# Tuning an antibody against a phage coil-containing protein

The target is a coil-containing protein from an unclassified member of the Caudoviricetes, the tailed phages.

Target sequence: MKLVIMMQVVDEENNVLAEQDGHIANFEKLDSFSVGNLVRQWVGEKIYSLKVAAITSGIEDNTSDK

The binder is an antibody Fv, which starts as: VH: QVQLQESGPGLVKPSETLSLTCTVSGGYAIVGAYYWGWIRQPPGKGLEWIGSIDSSGSTYYNPSLKSRVTISVDTSKNQFSLKMNSMTAADTAVYYCARLEIFGRDYARGHIYLYLDYWGQGTLVTVSS VL: QSALTQPPSVSGAPGQRVAISCTGSSALIGAGNYAHWYQQLPRTAPKLLIYGFVFQPSGVPDRFSGSQSGTSASLVITGLQPEDEADYFCQSYDNSLGALVFGTGTKVTVL

Folding the sequences together gives this model.
């Protein structure tokens, strides 16, 4: 089994501005405490790039005053 | 669907300068979240990092190549480039561009660590008279 | 001496388990500096397989997994398939030079 972790940033109209996903193989062989630590680590490492991606998602469009 | 594509000459004469360009498409512009790198692989051999650049123009070079390598970025064209002077037969290799992302930190030392999330398809550069 | 050492080759029959080691100094593996893994199929570009020693990008089969302990990392392939025949490289980062460091590479042969 694989654990899938997904984060999305959406606008007020629920359009996806940015997303990140992470996968952990062999989920059934990992204890819940170890999985919890891995999930926290993944979120902490990816949240910065997710935020930058969301802020810049309209840069080529650049017509939005949102 | 970030895509990277190398372009440039496949044949370079000894002592001449190699000039390659990587065009980034299908995703983010070249912006501050990512670093951009050049890697090469001589036929039948391993991978060698050449250098990297961030969106602010700060560069990092393999010390063994630093004297003859220049990496630059053109954010208006979503491109970054490699120039390597004084090419020799030993520089014959497949050249890859890649996008680098942060994963891993050492807060005690203030270090960040990079990996390669997307690679170009590679371009063979042969150095021959 | 920024080096990551891998065995030159490993082999296994279809369905078997193979493991690839990646060993470096404490400056290259450990303390938040993680091994990452790339698969290079014949005559193609390398492709990200594992990052942060344990995480997969989308589309990587469950039979690929990674681990790390001390200054050593490992890539494991369970249920080996013919299409897994490729070169595998580990990679870490030398923060003092701002340098990517690649392992010596391992050829996996499916018997």
């Amino acid at each position: 089994m694989k654990l899938v972790i997904m984060m999305q940033v959406v606008d007020e109209e629920n359009n996806v501005l940015a997303e990140q996903d992470g996968h952990i193989a062999n989920f059934e062989k990992l204890d819940s405490f170890s999985v919890g630590n891995l999930v926290r680590q993944w979120v902490g490492e990816k949240i910065y790039s997710l935020k930058v991606a969301a802020i810049t998602s309209g840069i080529e469009d650049n017509t939005s005053d949102k | 669907q970030v895509q990277l594509q190398e372009s440039g000459p496949g044949l370079v004469k000894p002592s001449e300068t190699l000039s390659l360009t990587c065009t980034v498409s299908g995703g983010y512009a070249i912006v501050g979240a990512y670093y951009w790198g050049w890697i090469r692989q001589p036929p039948g051999k391993g991978l060698e990092w050449i250098g990297s650049i961030d969106s602010s123009g700060s560069t990092y070079y393999n010390p063994s190549l630093k004297s003859r390598v220049t990496i630059s970025v053109d954010t208006s064209k979503n491109q970054f480039s490699l120039k390597m002077n004084s090419m020799t037969a030993a520089d014959t290799a497949v050249y890859y561009c890649a996008r680098l992302e942060i994963f891993g930190r050492d807060y005690a030392r203030g270090h960040i660590y990079l990996y390669l999330d997307y690679w170009g398809q590679g371009t063979l550069v042969t150095v021959s008279s | 001496q920024s080096a990551l050492t891998q065995p030159p080759s490993v082999s296994g029959a279809p369905g078997q388990r193979v493991a690839i080691s990646c060993t470096g100094s404490s400056a290259l593996i450990g303390a938040g500096n993680y091994a990452h893994w790339y698969q290079q199929l014949p005559r193609t570009a390398p492709k990200l397989l594992i990052y942060g020693f344990v995480f997969q990008p989308s589309g990587v089969p469950d039979r690929f997994s990674g681990s790390q302990s001390g200054t050593s990392a490992s890539l494991v392939i369970t249920g080996l398939q013919p299409e897994d025949e490729a070169d595998y490289f580990c990679q870490s980062y030398d923060n003092s030079l701002g340098a990517l460091v690649f392992g010596t590479g391992t050829k996996v042969t499916v018997l």

Numbering is sequential along each chain. Binder residues carry the label VH or VL, and unlabelled ones belong to the target.

The site combines a helical face with strand residues such as Lys2, His23 and Ile24. Initially, VL covers hydrophobic Ile24, Leu38 and Trp42, while CDR-H3 meets charged Glu45 and Lys46. All structures and binding changes here are computed predictions, with nothing measured at the bench. Each step makes swaps in the current lead, the best design so far.

## Step 1: VH E101P + VL F55A

Problem: What happens with proline in CDR-H3 and alanine in CDR-L2?

Solution: The predicted effect is strongly negative, and no reliable pose emerges. In the starting design, VH Glu101 forms a salt bridge with Lys46 and a hydrogen bond to Ser49, while VL Phe55 rests against Ile24, Leu38 and Trp42. Losing either the charge or the ring could be responsible.

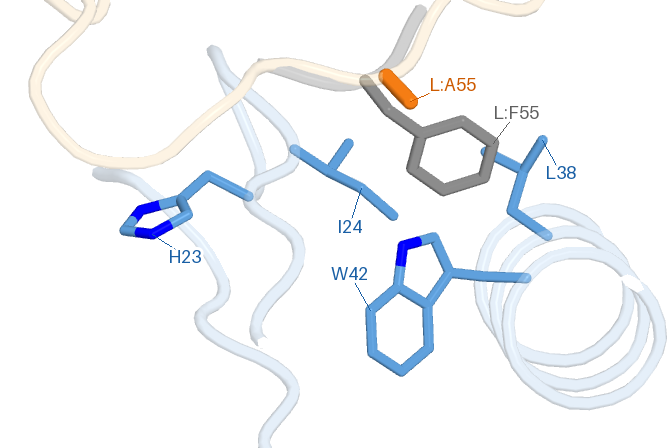
VL F55A is overlaid on the earlier pose, old side chain gray and new orange, with target His23, Ile24, Leu38 and Trp42 in blue. In every panel, a dashed line is a polar contact in that particular model; some don't hold up in repeat predictions, and the text doesn't count them.

## Step 2: VH Y28W + VL F53I

Problem: How does a larger ring in CDR-H1 fare alongside isoleucine in CDR-L2?

Solution: The predicted effect is positive, and both swaps enter the current lead. VH Trp28 reaches Thr56 and Glu60, where tyrosine met Ala53. VL Ile53 settles against Leu38, which phenylalanine only grazed, so its branched shape may fit better. Either swap could explain the gain, which comes despite a lost hydrogen bond between VL Gln56 and Lys2.

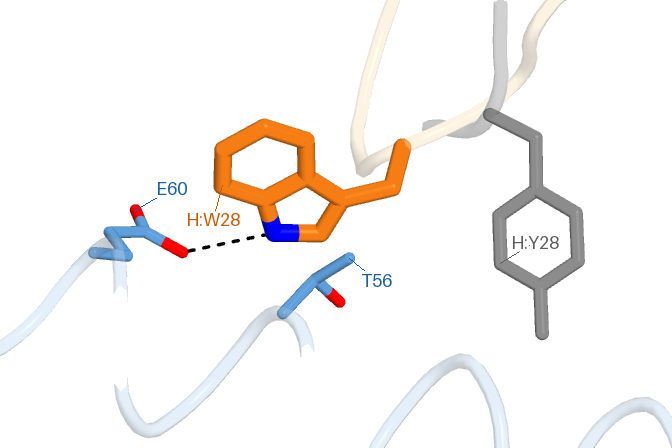
VH Y28W appears near Thr56 and Glu60, with the old binder overlaid on the new pose.

## Step 3: VH I102Y + VL Y34L

Problem: What if CDR-H3 gains a tyrosine and CDR-L1 trades one for leucine?

Solution: This pair has a large negative predicted effect. VH Ile102 lies against Glu45 and VL Tyr34 against Leu38 and Gln41, but their replacements hardly reach those partners. VH Arg105 also loses its Glu45 salt bridge and VL Ile53 leaves Leu38, suggesting a wider loosening.

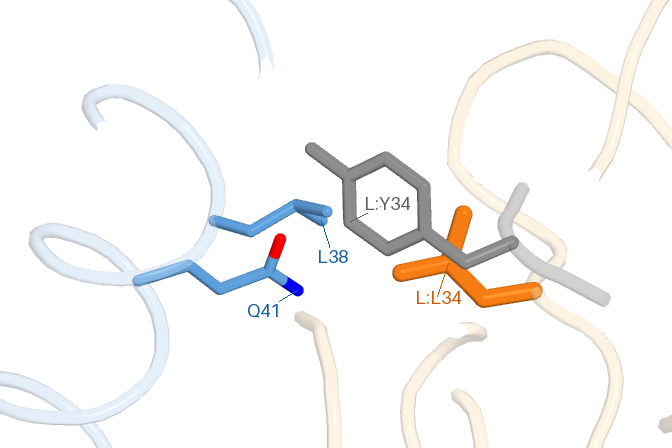
VL Y34L is shown beside Leu38 and Gln41.

## Step 4: VL Y34T + VL F55V

Problem: How do small, branched side chains compare with rings in CDR-L1 and CDR-L2?

Solution: The predicted effect is sharply negative, leaving the pose uncertain. VL Tyr34 and VL Phe55 together cover Ile24, Leu38, Gln41 and Trp42, probably more surface than threonine and valine can span.

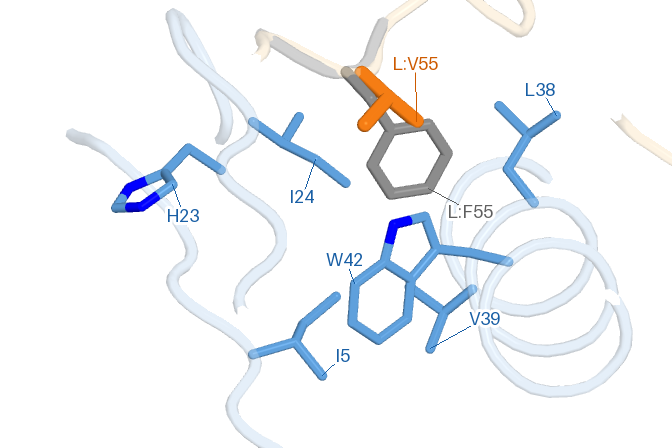
VL F55V is overlaid on the earlier pose near Ile24, Leu38, Val39 and Trp42.

## Step 5: VH F103V + VH R105S

Problem: What follows from shortening two CDR-H3 side chains?

Solution: A strongly negative predicted effect follows, and the pose shifts. VH Phe103 leans on Gln41 and Trp42, whereas valine merely brushes Glu45. Serine keeps neither the packing nor the salt bridge of VH Arg105 with Glu45. VH Tyr113 picks up Glu45, but other contacts disappear, including that of VL Tyr51 with Lys46.

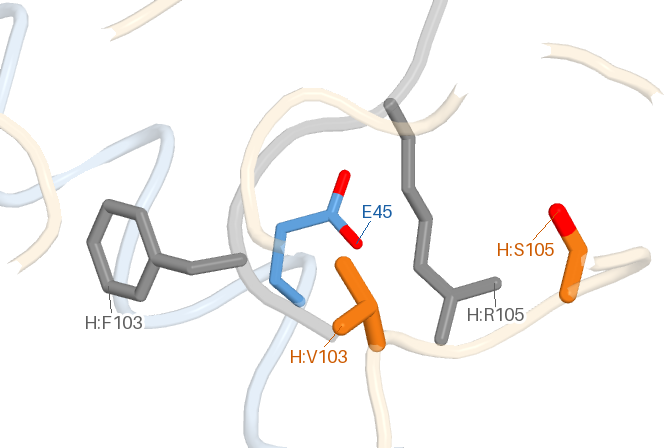
VH F103V + VH R105S are shown near Glu45, with the old binder overlaid on the new pose.

## Step 6: VH F103N + VL F55L

Problem: What comes of replacing phenylalanines with asparagine in CDR-H3 and leucine in CDR-L2?

Solution: The predicted effect is heavily negative, and the antibody cannot be placed reliably. Both original rings contact Trp42. Asparagine is small and polar, and leucine is hydrophobic but not flat, so either may match that surface poorly.

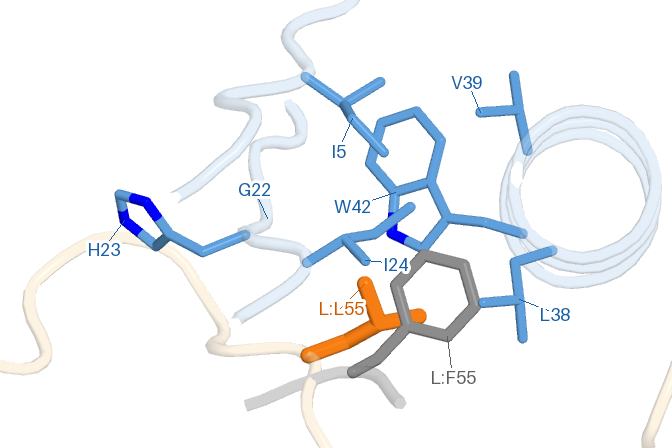
VL F55L is drawn with surrounding residues including Ile24, Leu38, Val39 and Trp42.

## Step 7: VL Y34K + VL Y51V

Problem: How do lysine in CDR-L1 and valine in the framework compare with tyrosines?

Solution: Their predicted effect is strongly negative. VL Lys34 keeps Leu38 but drops Gln41. VL Tyr51 hydrogen-bonds to Trp42 and lies against both Trp42 and Lys46, while valine, short and lacking a hydroxyl, makes no lasting contact. A new backbone hydrogen bond from VL Val60 to His23 apparently cannot compensate.

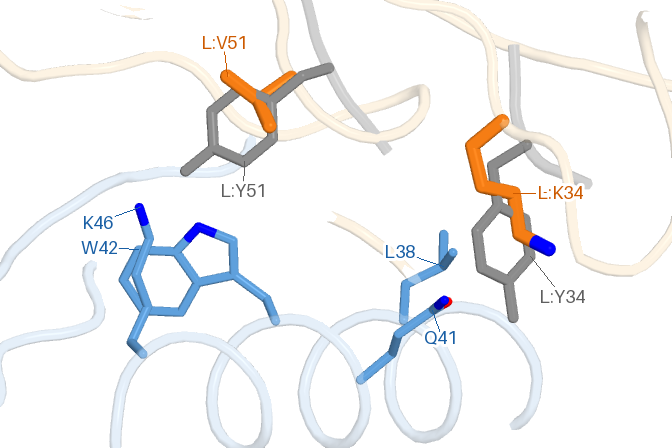
VL Y34K + VL Y51V appear with Leu38, Gln41, Trp42 and Lys46.

## Step 8: VL Y34E + VL F55Y

Problem: What do an acid in CDR-L1 and an extra hydroxyl in CDR-L2 bring?

Solution: They bring a large negative predicted effect, with no dependable pose. Both original rings touch Leu38, and putting a charge or hydroxyl against this hydrophobic patch may carry a cost for shedding water.

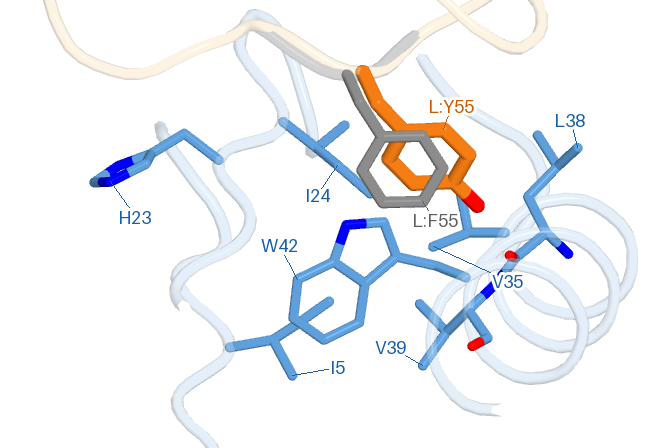
VL F55Y is overlaid on the earlier pose near Ile24, Val35, Leu38, Val39 and Trp42.

## Step 9: VH Y115F + VL F55V

Problem: What if CDR-H3 sheds a hydroxyl while CDR-L2 takes valine?

Solution: The predicted effect is steeply negative, and the pose is unresolved. Phenylalanine cannot make the side-chain hydrogen bond of VH Tyr115 to Lys46. That bond's worth stays unclear, because the VL Phe55 ring over Ile24, Leu38 and Trp42 goes too.

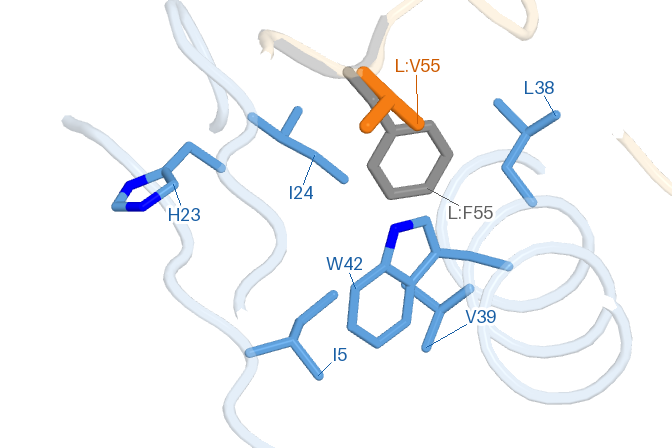
VL F55V is superimposed on the earlier pose beside Ile24, Leu38, Val39 and Trp42.

## Step 10: VL G52K + VL I53M

Problem: How does CDR-L2 respond to two long, flexible side chains?

Solution: The predicted effect is strongly negative, without a trustworthy pose. In the current lead, VL Gly52 skims Leu38 and VL Ile53 sits against it. Lysine may add an unwelcome charge here, or methionine may fit less snugly.

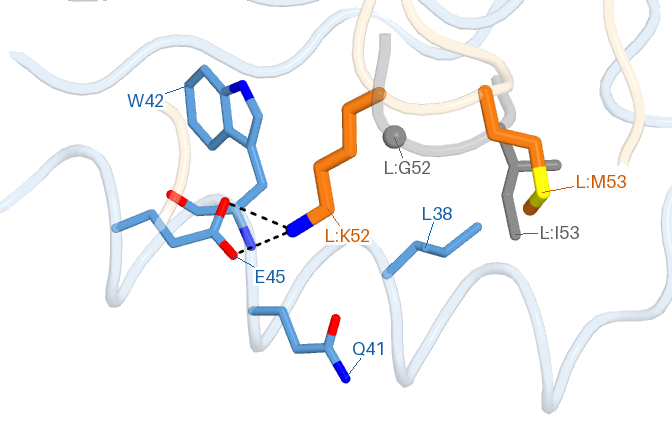
VL G52K + VL I53M are shown with Leu38, Gln41, Trp42 and Glu45.

## Step 11: VH I30F + VH A33K

Problem: How does CDR-H1 respond to phenylalanine and lysine?

Solution: The predicted effect is positive, so both swaps join the current lead. VH Ala33 has no stable contact by this stage, but lysine forms a salt bridge with Glu45, hydrogen-bonds to its backbone and lies along Tyr48. Its reach and charge plausibly explain the gain, since VH position 30 has no steady partner before or after, though neither swap is tested alone. VH Arg105 also gains a backbone hydrogen bond to Gln41, while VH Trp28 leaves Thr56.

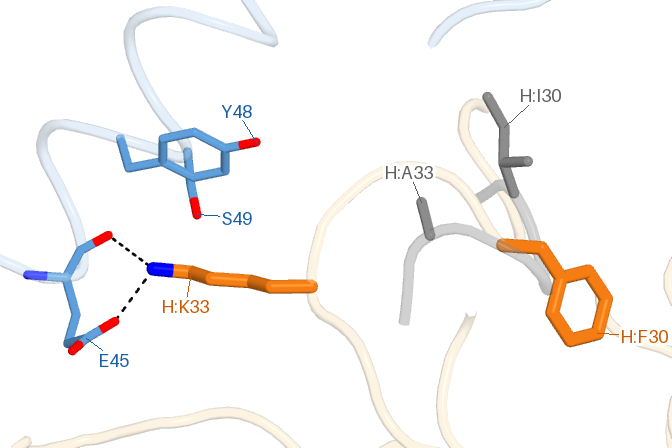
VH I30F + VH A33K appear with Glu45, Tyr48 and Ser49, the old binder overlaid on the new pose.

## Step 12: VH I102V + VL G98K

Problem: What do valine in CDR-H3 and lysine in CDR-L3 change?

Solution: The predicted effect is about neutral, and neither is kept. Valine, one carbon smaller than isoleucine, still meets Glu45. VL position 98 engages the target in neither form.

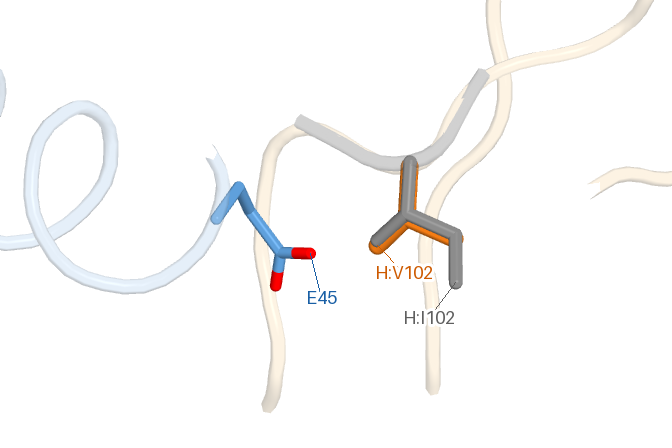
VH I102V is shown next to Glu45.

## Step 13: VH K33S + VH R105Y

Problem: What if basic residues in CDR-H1 and CDR-H3 become uncharged?

Solution: Here the predicted effect is negative. Both salt bridges to Glu45 vanish: VH Ser33 only grazes Tyr48, and VH Tyr105 scarcely reaches Gln41 and Glu45. This fits a preference for positive charge around that acid.

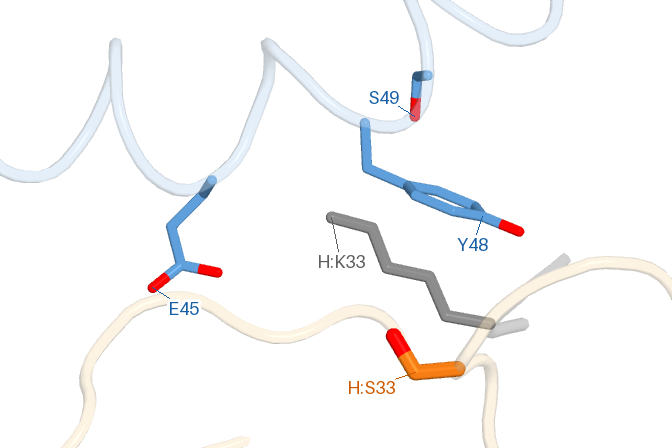
VH K33S is drawn with Glu45, Tyr48 and Ser49.

## Step 14: VH G104D + VL G52M

Problem: What happens when glycines in CDR-H3 and CDR-L2 acquire side chains?

Solution: The pair's predicted effect is negative. VL Met52 gains packing with Gln41 and Trp42, where glycine just skimmed Leu38. However, VH Asp104 loses glycine's light touch on Gln41 and Glu45, and VH Ile102 and VH Arg105 stop packing against Glu45. Repulsion between the two acids may unsettle the loop.

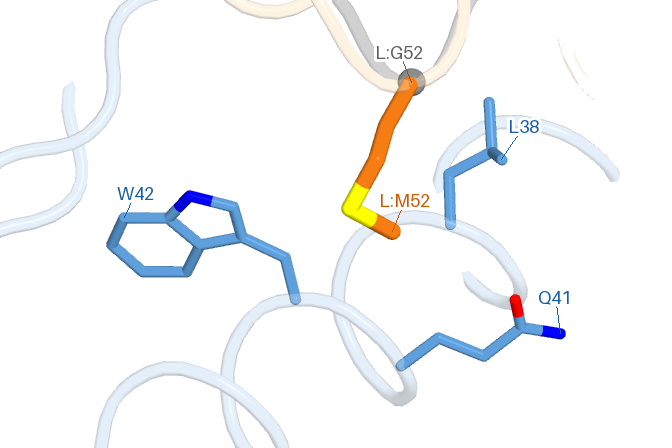
VL G52M appears beside Leu38, Gln41 and Trp42.

## Step 15: VH K33D + VL Y51L

Problem: How does a charge reversal in CDR-H1 combine with leucine in the framework?

Solution: The predicted effect is negative and large. VH Asp33 retains Tyr48 but loses lysine's bonds to Glu45. VL Leu51 still touches Trp42, without tyrosine's hydrogen bond or Lys46 contact. New hydrogen bonds elsewhere, including VH Glu101 to Ser49, seem insufficient to offset this.

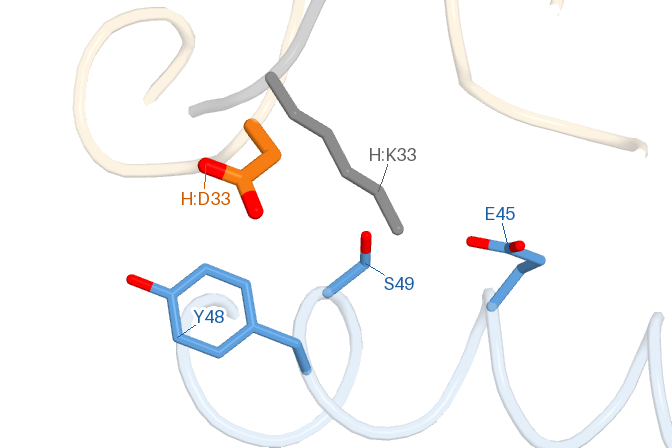
VH K33D is shown with Glu45, Tyr48 and Ser49.

## Step 16: VL A35G + VL L100A

Problem: What does trimming side chains in CDR-L1 and CDR-L3 do?

Solution: Its predicted effect is roughly neutral, so the current lead stands. Neither position holds a target contact before or after, and new packing between VH Phe30 and Ala53 brings no evident benefit.

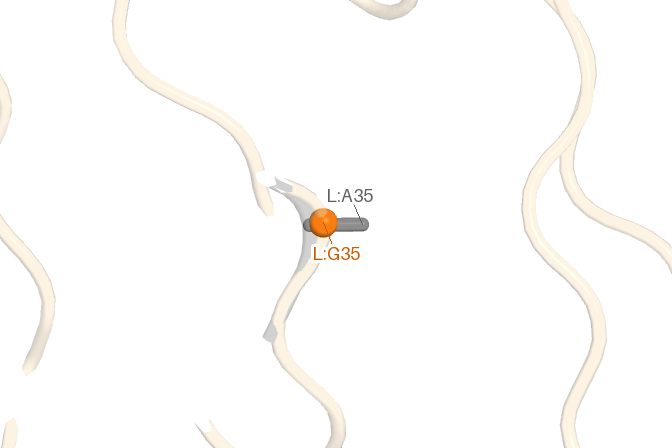
VL A35G is shown with no target residue close enough to draw.

## Step 17: VH H111Y + VL L100A

Problem: What if the same CDR-L3 alanine accompanies tyrosine in CDR-H3?

Solution: The predicted effect is essentially neutral, and the swaps are set aside. Old and new residues alike lack steady target contacts, which probably explains the tolerance.

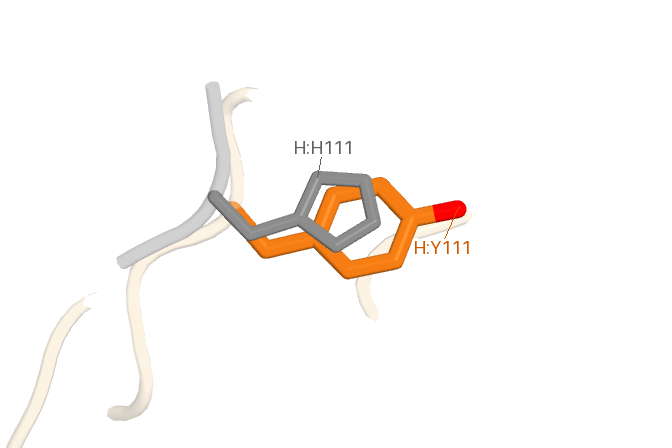
VH H111Y appears without any target residue in drawing range.

## Step 18: VH I102V + VL L100A

Problem: How do the CDR-H3 valine and CDR-L3 alanine behave together?

Solution: Together they have a near-neutral predicted effect, leaving the current lead in place. VH Val102 preserves isoleucine's contact with Glu45, and VL position 100 remains unengaged.

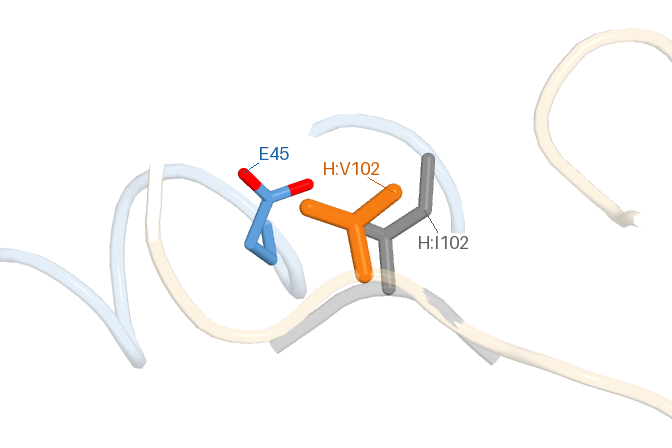
VH I102V is drawn alongside Glu45.

## The resulting design

The best design carries VH Y28W + VH I30F + VH A33K + VL F53I, from steps 2 and 11. Their combined predicted effect is strongly positive relative to the start, and the interface is modelled with moderate confidence.

Final sequence: VH: QVQLQESGPGLVKPSETLSLTCTVSGGWAFVGKYYWGWIRQPPGKGLEWIGSIDSSGSTYYNPSLKSRVTISVDTSKNQFSLKMNSMTAADTAVYYCARLEIFGRDYARGHIYLYLDYWGQGTLVTVSS VL: QSALTQPPSVSGAPGQRVAISCTGSSALIGAGNYAHWYQQLPRTAPKLLIYGIVFQPSGVPDRFSGSQSGTSASLVITGLQPEDEADYFCQSYDNSLGALVFGTGTKVTVL

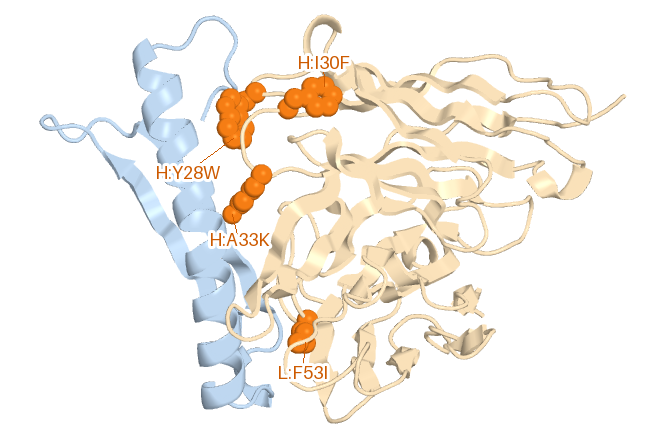
The whole final complex shows the target in pale blue and the binder in pale orange, with side chains changed from the start as orange spheres.

## What this target wants from a binder

Because the swaps come in pairs, preferences at single positions are inferences.

Over Ile24, Leu38, Val39 and Trp42, the predictions favor a largely aromatic cover: phenylalanine at VL 55 and VH 103, and tyrosine at VL 34 and VL 51, the latter also hydrogen-bonding to Trp42. Branched, hydrophobic VL Ile53 and VL Val54 fill in around Leu38.

Further along the helix, they favor complementary charges: long, basic VH Lys33 and VH Arg105 for Glu45, and acidic VH Glu101 for Lys46. Isoleucine and valine serve about equally at VH 102. On the strands, VL Gln56 pairs backbones with His23 and VL Asp62 forms a salt bridge with Lys2, though neither is varied.

The predictions argue against shrinking those aromatic residues or making them more polar, removing the paired charges, or placing acids near Glu45. Swaps that stay out of contact, as at VL 35, VL 98, VL 100 and VH 111, make little predicted difference.